Mutations in a minibinder against a bacterial NlpC/P60 domain-containing protein

The target is a bacterial NlpC/P60 domain-containing protein, or possibly one domain of it: MKRSYLFFTLLIFLSSCISQKKISKANRVNSVIGNARTYIGTPYKWGGNDKRGIDCSGLLVRSFESVGMKLPRTTSLQIDLGKKVSLKKSKEGDLVFFAFGKSKRKVTHVGLVSNRKNNSDIKFIHASSSKGVIETQLIRDYYLNRIRKIKRVF

The starting design is a 93-residue minibinder: MTKEELVELFNEQFHIEMKKFFKTKAKGTREYVLKNIKDPKERYKFFYKFARKPFEKFLKEKKKEFKTEKEYEEFVKFKEKQYKKFIKGLAEQ

Computed backbone of the complex, before any changes:
């Protein structure tokens, strides 16, 4: 009897986990990007977590909540997630990490690849400290010179 | 780099430097104030005064990047507004 409950309990957990994994990756990616887009226009605020003000890593936390993925709160922890991918092989839903400070080695910022048409047309969403949450072209010298890592968490 | 991109970069660097100050040199002070002073208005007064020197140092370091005094003065006016917003956000934690 007790072993029978354990097998049924394990089957329920495995079925739920398999069901989440069977959710179309494209649908999950679209949900994350869609949630991120609802924050466009939100002002930048260090430590912010909502529509009144949000920071770069907080935007990622909120964006991934829509698909049940809990990201760590800080950019320095988020950069350790998933697998490394090159810009050429990047996809919608990938995390892009930047160095905007005086140190070219120190990652200080993160954004979300939101639309990828080809190697010359890649858009991303991020909480810009000057413009708030925006969706803009990643393929600009300003951003390209400051990318340090791209990570895939799906 | 365009003027818009330069302003955007300096905004990112402002936030980096202010966060660094309150996470390193002023960490103990920040934690003490947040624990022992609960009124955000009183926290604001304290943090505003406390962070003036690192903020003014940041402004001075950027002065040479501007071709005219007028352009620098416009930058300073904008950063004063952002400084107040940053301190308000910190006070509300």
């Amino acid at each position: 009897m007790k072993r029978s409950y354990l097998f049924f309990t394990l089957l329920i957990f495995l079925s739920s986990c398999i069901s989440q994994k069977k959710i179309s990756k494209a649908n999950r990616v679209n949900s994350v990007i869609g949630n991120a887009r609802t924050y466009i226009g939100t002002p930048y605020k260090w430590g912010g977590n909502d529509k009144r003000g949000i920071d770069c890593s907080g935007l990622l936390v909120r964006s991934f909540e829509s698909v049940g993925m809990k990201l760590p709160r800080t950019t320095s922890l988020q950069i350790d997630l998933g697998k490394k991918v090159s810009l050429k092989k990047s996809k919608e839903g990938d995390l892009v990490f930047f160095a905007f400070g005086k140190s070219k080695r120190k990652v200080t910022h993160v954004g979300l690849v939101s639309n990828r048409k080809n190697n010359s047309d890649i858009k991303f969403i991020h909480a810009s400290s000057s413009k708030g949450v925006i969706e803009t072209q990643l393929i600009r010298d300003y951003y390209l010179n400051r990318i340090r890592k791209i990570k895939r968490v799906f | 780099m365009t003027k818009e991109e330069l302003v955007e970069l300096f905004n990112e660097q402002f936030h980096i430097e202010m966060k660094k100050f309150f996470k390193t040199k002023a960490k103990g002070t920040r934690e003490y104030v947040l624990k022992n002073i609960k009124d955000p208005k009183e926290r604001y007064k304290f943090f505003y005064k406390f962070a003036r020197k690192p903020f003014e140092k940041f402004l001075k370091e950027k002065k040479k990047e501007f071709k005219t005094e007028k352009e620098y003065e416009e930058f300073v006016k904008f950063k004063e507004k952002q400084y107040k917003k940053f301190i308000k956000g910190l006070a509300e934690q």

The binder lays its first helix across the site. The start of that helix meets the target's Arg140, Tyr142 and Tyr143, its middle crosses target loops bearing Phe100 and Ser129, and its far end joins the fourth helix around the target's Trp46. Structures and outcomes alike are computed predictions, not measurements. Each mutant is compared with its parent, the best design up to that point.

The first mutant has threonine in place of Asn11, a first-helix residue that rests against the target's Ser129 and Ser130 and hydrogen-bonds to the Ser129 backbone. The predicted verdict is a much improved binder, and it becomes the parent. Thr11 touches both serines and bonds to Ser129 through its own backbone. Its compact, branched side chain may fit this close approach to the loop better.

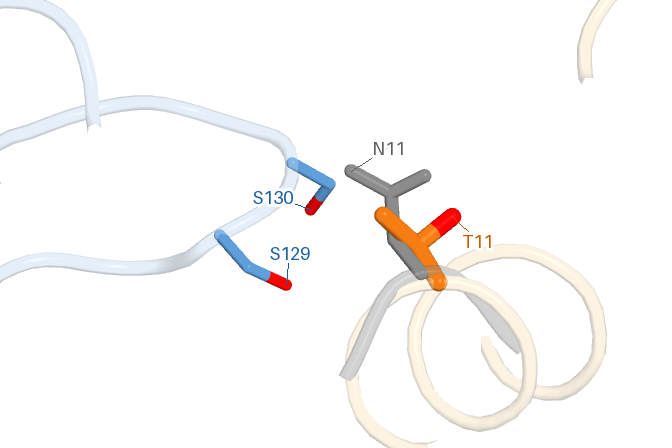
Threonine (orange) in place of Asn11 (gray), with the target's Ser129 and Ser130 in blue. In every panel, a dashed line is a polar contact in that particular model; the text follows the consensus of the predictions, so the two can differ.

Next come glutamine in place of Lys19 and arginine in place of Gln93, together. Lys19 leans on the target's Trp46 from the first helix, while the terminal Gln93 only grazes it. The prediction flags an affinity gain, and both mutations are kept. Gln19 retains the packing and hydrogen-bonds to the target's Tyr44 and Trp46, while Arg93 bonds to the Trp46 backbone. These bonds plausibly secure that loop, though neither mutation can be credited alone.

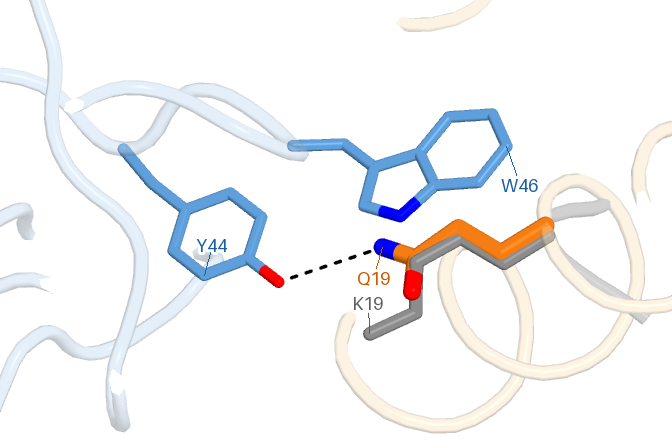
Glutamine in place of Lys19, with the target's Tyr44 and Trp46.

Histidine in place of Gln13 alters a mid-helix residue that hydrogen-bonds to the backbone of the target's Phe100 and touches its Gly101. With histidine installed, the binder is predicted to be far inferior, so the parent stays. The mutant cannot be placed reliably on the target. Perhaps a rigid ring cannot reach the backbone as glutamine's flexible amide does.

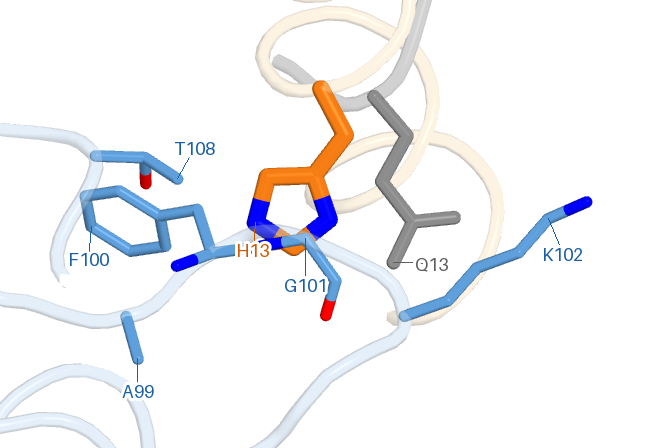
Histidine in place of Gln13, laid onto the parent's pose, with the target's Ala99, Phe100, Gly101, Lys102 and Thr108.

Near the start of the helix, tryptophan in place of Glu5 replaces a side chain that forms a salt bridge with the target's Arg140 and lies against its Tyr142. If the binder takes this on, its engagement is expected to be badly impaired, and the mutation is dropped. The pose is too uncertain for reading contacts, but lost charge and added bulk could both contribute.

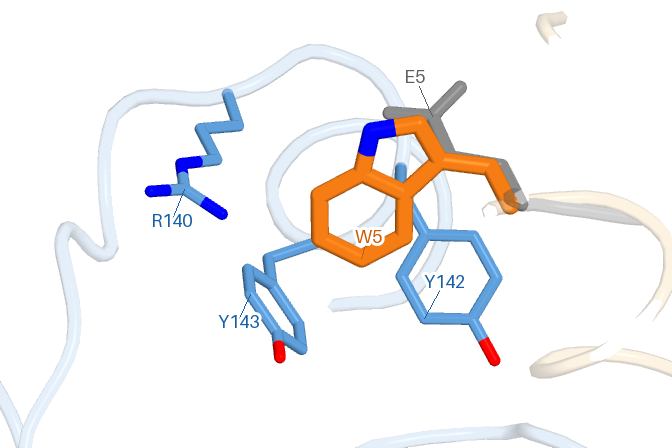
Tryptophan in place of Glu5, with the target's Arg140, Tyr142 and Tyr143.

In the fourth helix, methionine goes in place of Phe86, which sits against the target's Trp46. As modelled, this mutant appears to bind less tightly and is set aside. Met86 still meets Trp46, and contacts elsewhere are both gained and lost. A flexible thioether may support the indole less well than a phenyl ring.

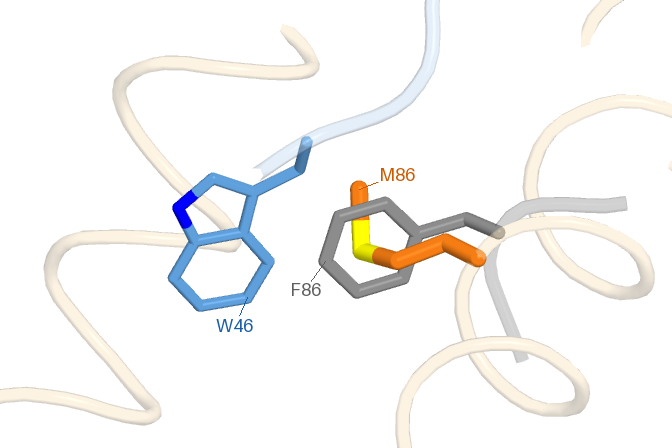
Methionine in place of Phe86, with the target's Trp46.

Serine in place of Glu5 revisits the partner of the target's Arg140 and Tyr142. The computed verdict is an impaired binder, so glutamate remains. Ser5 hardly reaches either residue, and the binder's Glu8 switches its salt bridge from the target's Lys131 to Arg140. Since large and small neutral replacements both lose ground, glutamate's charge and reach probably matter.

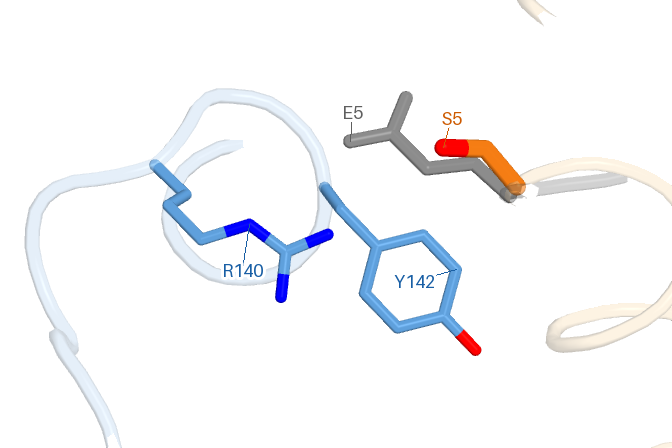
Serine in place of Glu5, with the target's Arg140 and Tyr142.

Histidine in place of Ile16 changes the first helix's contact with the target's Phe100 and Thr108. The prediction flags a loss of affinity, and the parent is retained. His16 touches the target's Thr108 and Lys106 but leaves Phe100, suggesting that a polar ring is a poor substitute for aliphatic packing there.

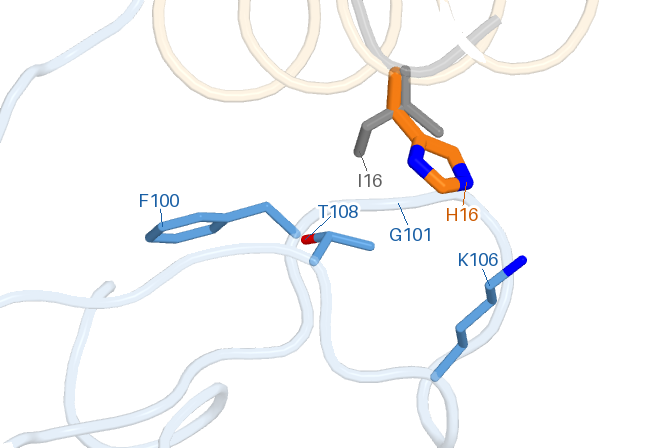
Histidine in place of Ile16, with the target's Phe100, Gly101, Lys106 and Thr108.

Next door, glutamine goes in place of His15, which lies against the target's Tyr44 and Ser129. With glutamine installed, the binder is predicted to be superior, and it becomes the parent. Gln15 has the same partners. Elsewhere, the binder's Glu8 gains a hydrogen bond to the target's Tyr143, while binder residues Glu12 and Gln13 each give up some contact. A flexible amide may settle more easily here, but the contacts offer no clear explanation.

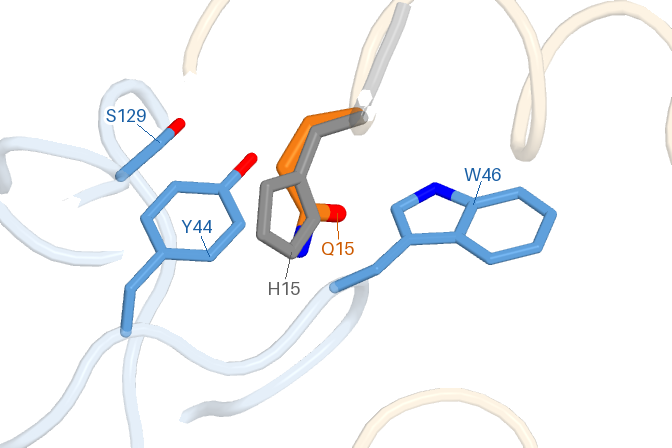
Glutamine in place of His15, with the target's Tyr44, Trp46 and Ser129.

Farther along the helix, leucine goes in place of Lys23, another neighbor of the target's Trp46. With this mutation, engagement is expected to be enhanced, and it is carried forward. Leu23 meets the same tryptophan, presumably offering it a better hydrophobic surface than a mobile, charged lysine does.

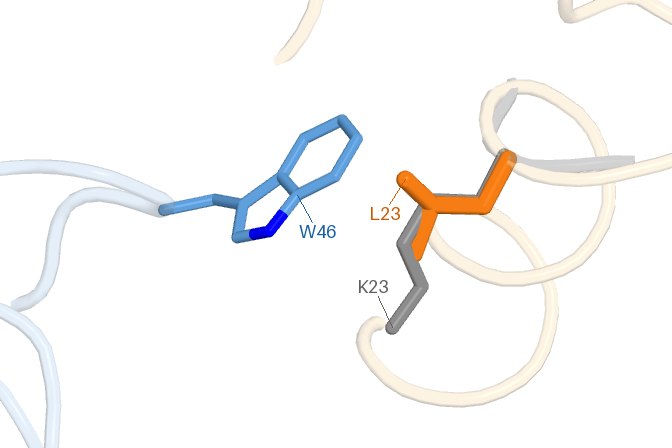
Leucine in place of Lys23, with the target's Trp46.

Isoleucine in place of Leu9 reshapes a first-helix residue that nestles among the target's Phe100, Tyr142 and Arg146, its backbone hydrogen-bonded to Tyr142. In the prediction, this mutant appears to bind far less tightly, so leucine stays. Ile9 keeps only its packing with Tyr142, and the binder's Met1, Glu5 and Glu8 all lose theirs with that ring. Moving the branch closer to the backbone seems to unseat this end of the helix.

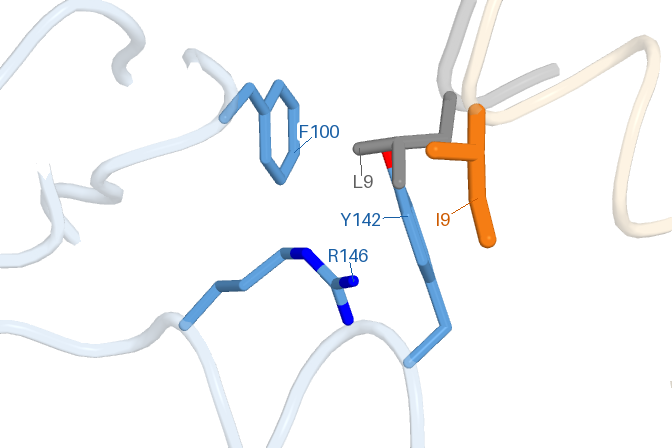
Isoleucine in place of Leu9, with the target's Phe100, Tyr142 and Arg146.

Methionine in place of Lys79 changes a fourth-helix position with no persistent target contact. The predicted verdict is an improved binder, which becomes the parent. Met79 makes no lasting contact either, but the binder's adjacent Phe78 now meets the target's Ser130. The benefit may be indirect, through the seating of this helix.

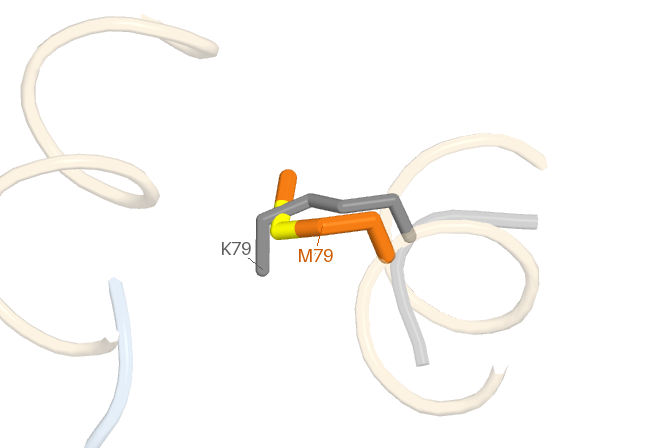
Methionine in place of Lys79, with no target residue near enough to draw.

At the amino terminus, isoleucine goes in place of Met1, which touches the target's Tyr142. The prediction flags essentially no change in affinity, and the parent stands. Ile1 touches the same ring, so either hydrophobic side chain seems adequate.

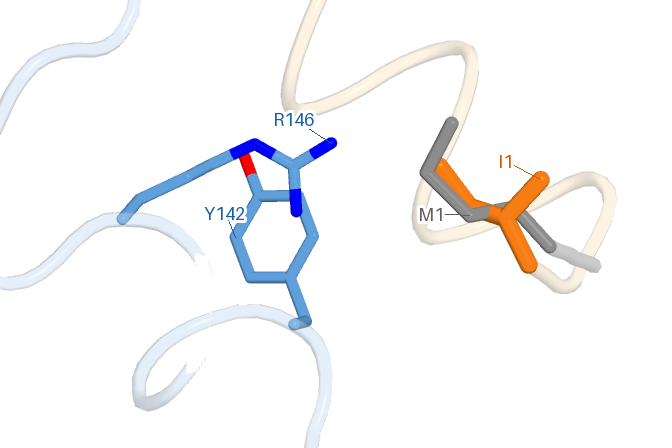
Isoleucine in place of Met1, with the target's Tyr142 and Arg146.

A double mutant has glutamate in place of Ile16 and glutamine in place of Arg93. Ile16 contacts the target's Phe100 and Thr108, while Arg93 lies along the target's Trp46 and bonds to its backbone. With both installed, the binder is predicted to be inferior, and neither is kept. Glu16 retains Thr108 and forms a salt bridge with the target's Lys106 but loses Phe100, and Gln93 scarcely reaches Trp46. Either loss, or both, could be responsible.

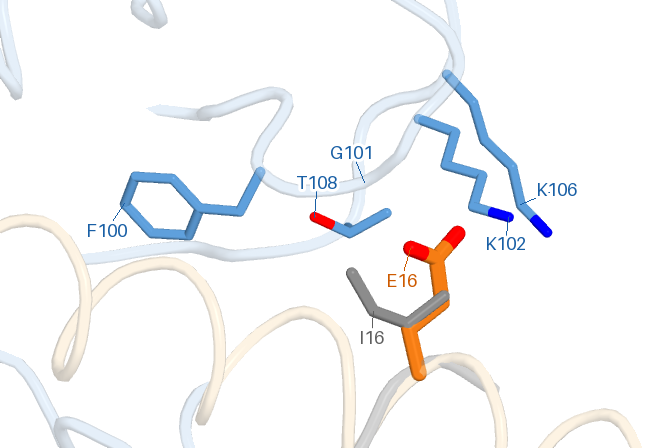
Glutamate in place of Ile16, with the target's Phe100, Gly101, Lys102, Lys106 and Thr108.

Tyrosine in place of Phe86 adds a hydroxyl to the ring beside the target's Trp46. If the binder takes this on, its engagement is expected to be impaired, so phenylalanine remains. Tyr86 still meets Trp46, but the binder's Phe22 loses that contact, and its Gln19 loses the hydrogen bond to the target's Tyr44. The hydroxyl may disturb the neighboring side chains.

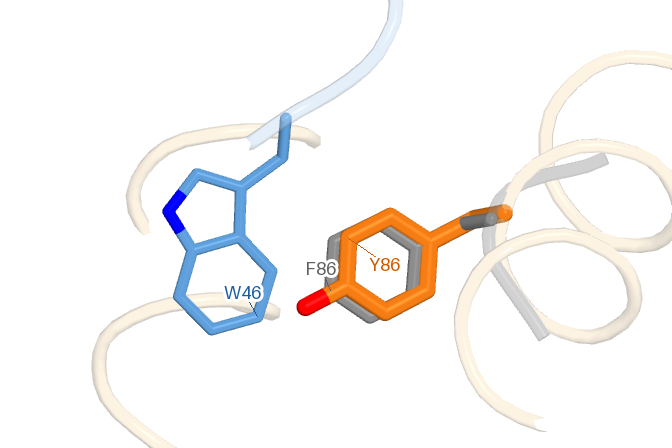
Tyrosine in place of Phe86, with the target's Trp46.

A turn farther on, isoleucine goes in place of Leu90, which just brushes the target's Trp46. As modelled, the mutant appears to bind about as tightly, and it is not adopted. Ile90 rests more fully against the tryptophan, but that extra contact apparently adds little.

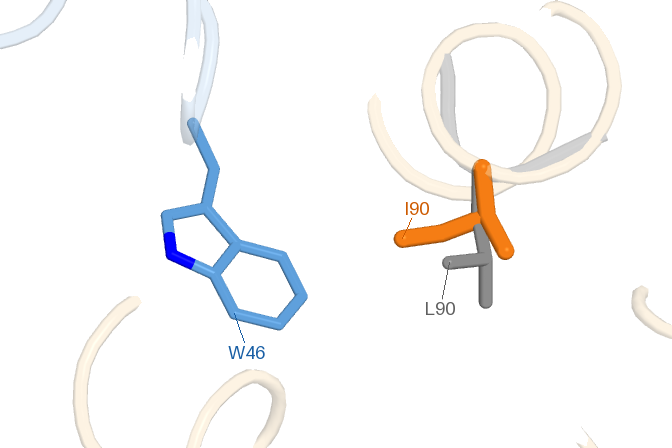
Isoleucine in place of Leu90, with the target's Trp46.

Glycine in place of Glu8 removes a first-helix side chain that pairs with the target's Lys131, lies against its Tyr142 and hydrogen-bonds to its Tyr143. The computed verdict is an impaired binder, and the parent stays. Gly8 only skims the target's Ser130 and Tyr142. The missing interactions probably explain this, and glycine may also loosen the helix.

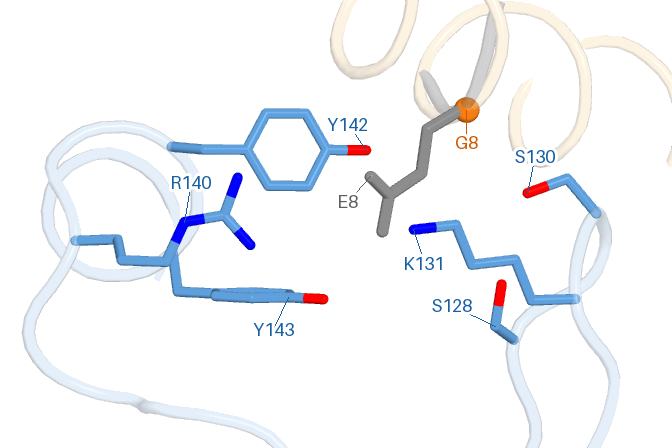
Glycine in place of Glu8, with the target's Ser128, Ser130, Lys131, Arg140, Tyr142 and Tyr143.

The best design overall carries the new residues Thr11, Gln15, Gln19, Leu23, Met79 and Arg93. It is predicted to be far better than the start, with a confidently modelled interface: MTKEELVELFTEQFQIEMQKFFLTKAKGTREYVLKNIKDPKERYKFFYKFARKPFEKFLKEKKKEFKTEKEYEEFVKFMEKQYKKFIKGLAER

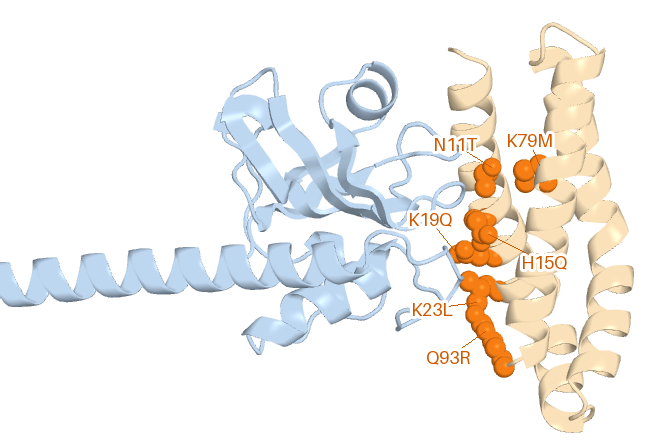
The final complex, with the target pale blue, the binder pale orange and side chains that differ from the start as orange spheres.

For this target, the predictions favor a first helix that matches each patch it crosses. Around the target's Tyr142, they favor Glu5 and Glu8 on the binder, reaching the target's Arg140 and Lys131, and leucine at position 9, while position 1 accepts methionine or isoleucine. In the middle, they favor the binder's Thr11 against the serine loop, Gln15 beside the target's Tyr44, and Gln13 and Ile16 for a backbone hydrogen bond and hydrophobic packing at the target's Phe100. Around the target's Trp46, they favor nonpolar Leu23 and Phe86 on the binder, with hydrogen bonds from Gln19 and Arg93, which were introduced as a pair. The binder's Met79 seems to help indirectly, and its Glu12, Phe22, Glu61, Phe78 and Glu92 make contacts but were never varied.

The predictions disfavor removing the acidic side chains at binder positions 5 and 8, putting histidine at 13, or making position 16 polar. They also warn against seemingly conservative swaps, namely isoleucine at 9 and methionine or tyrosine at 86, where the exact shape appears to count alongside hydrophobicity.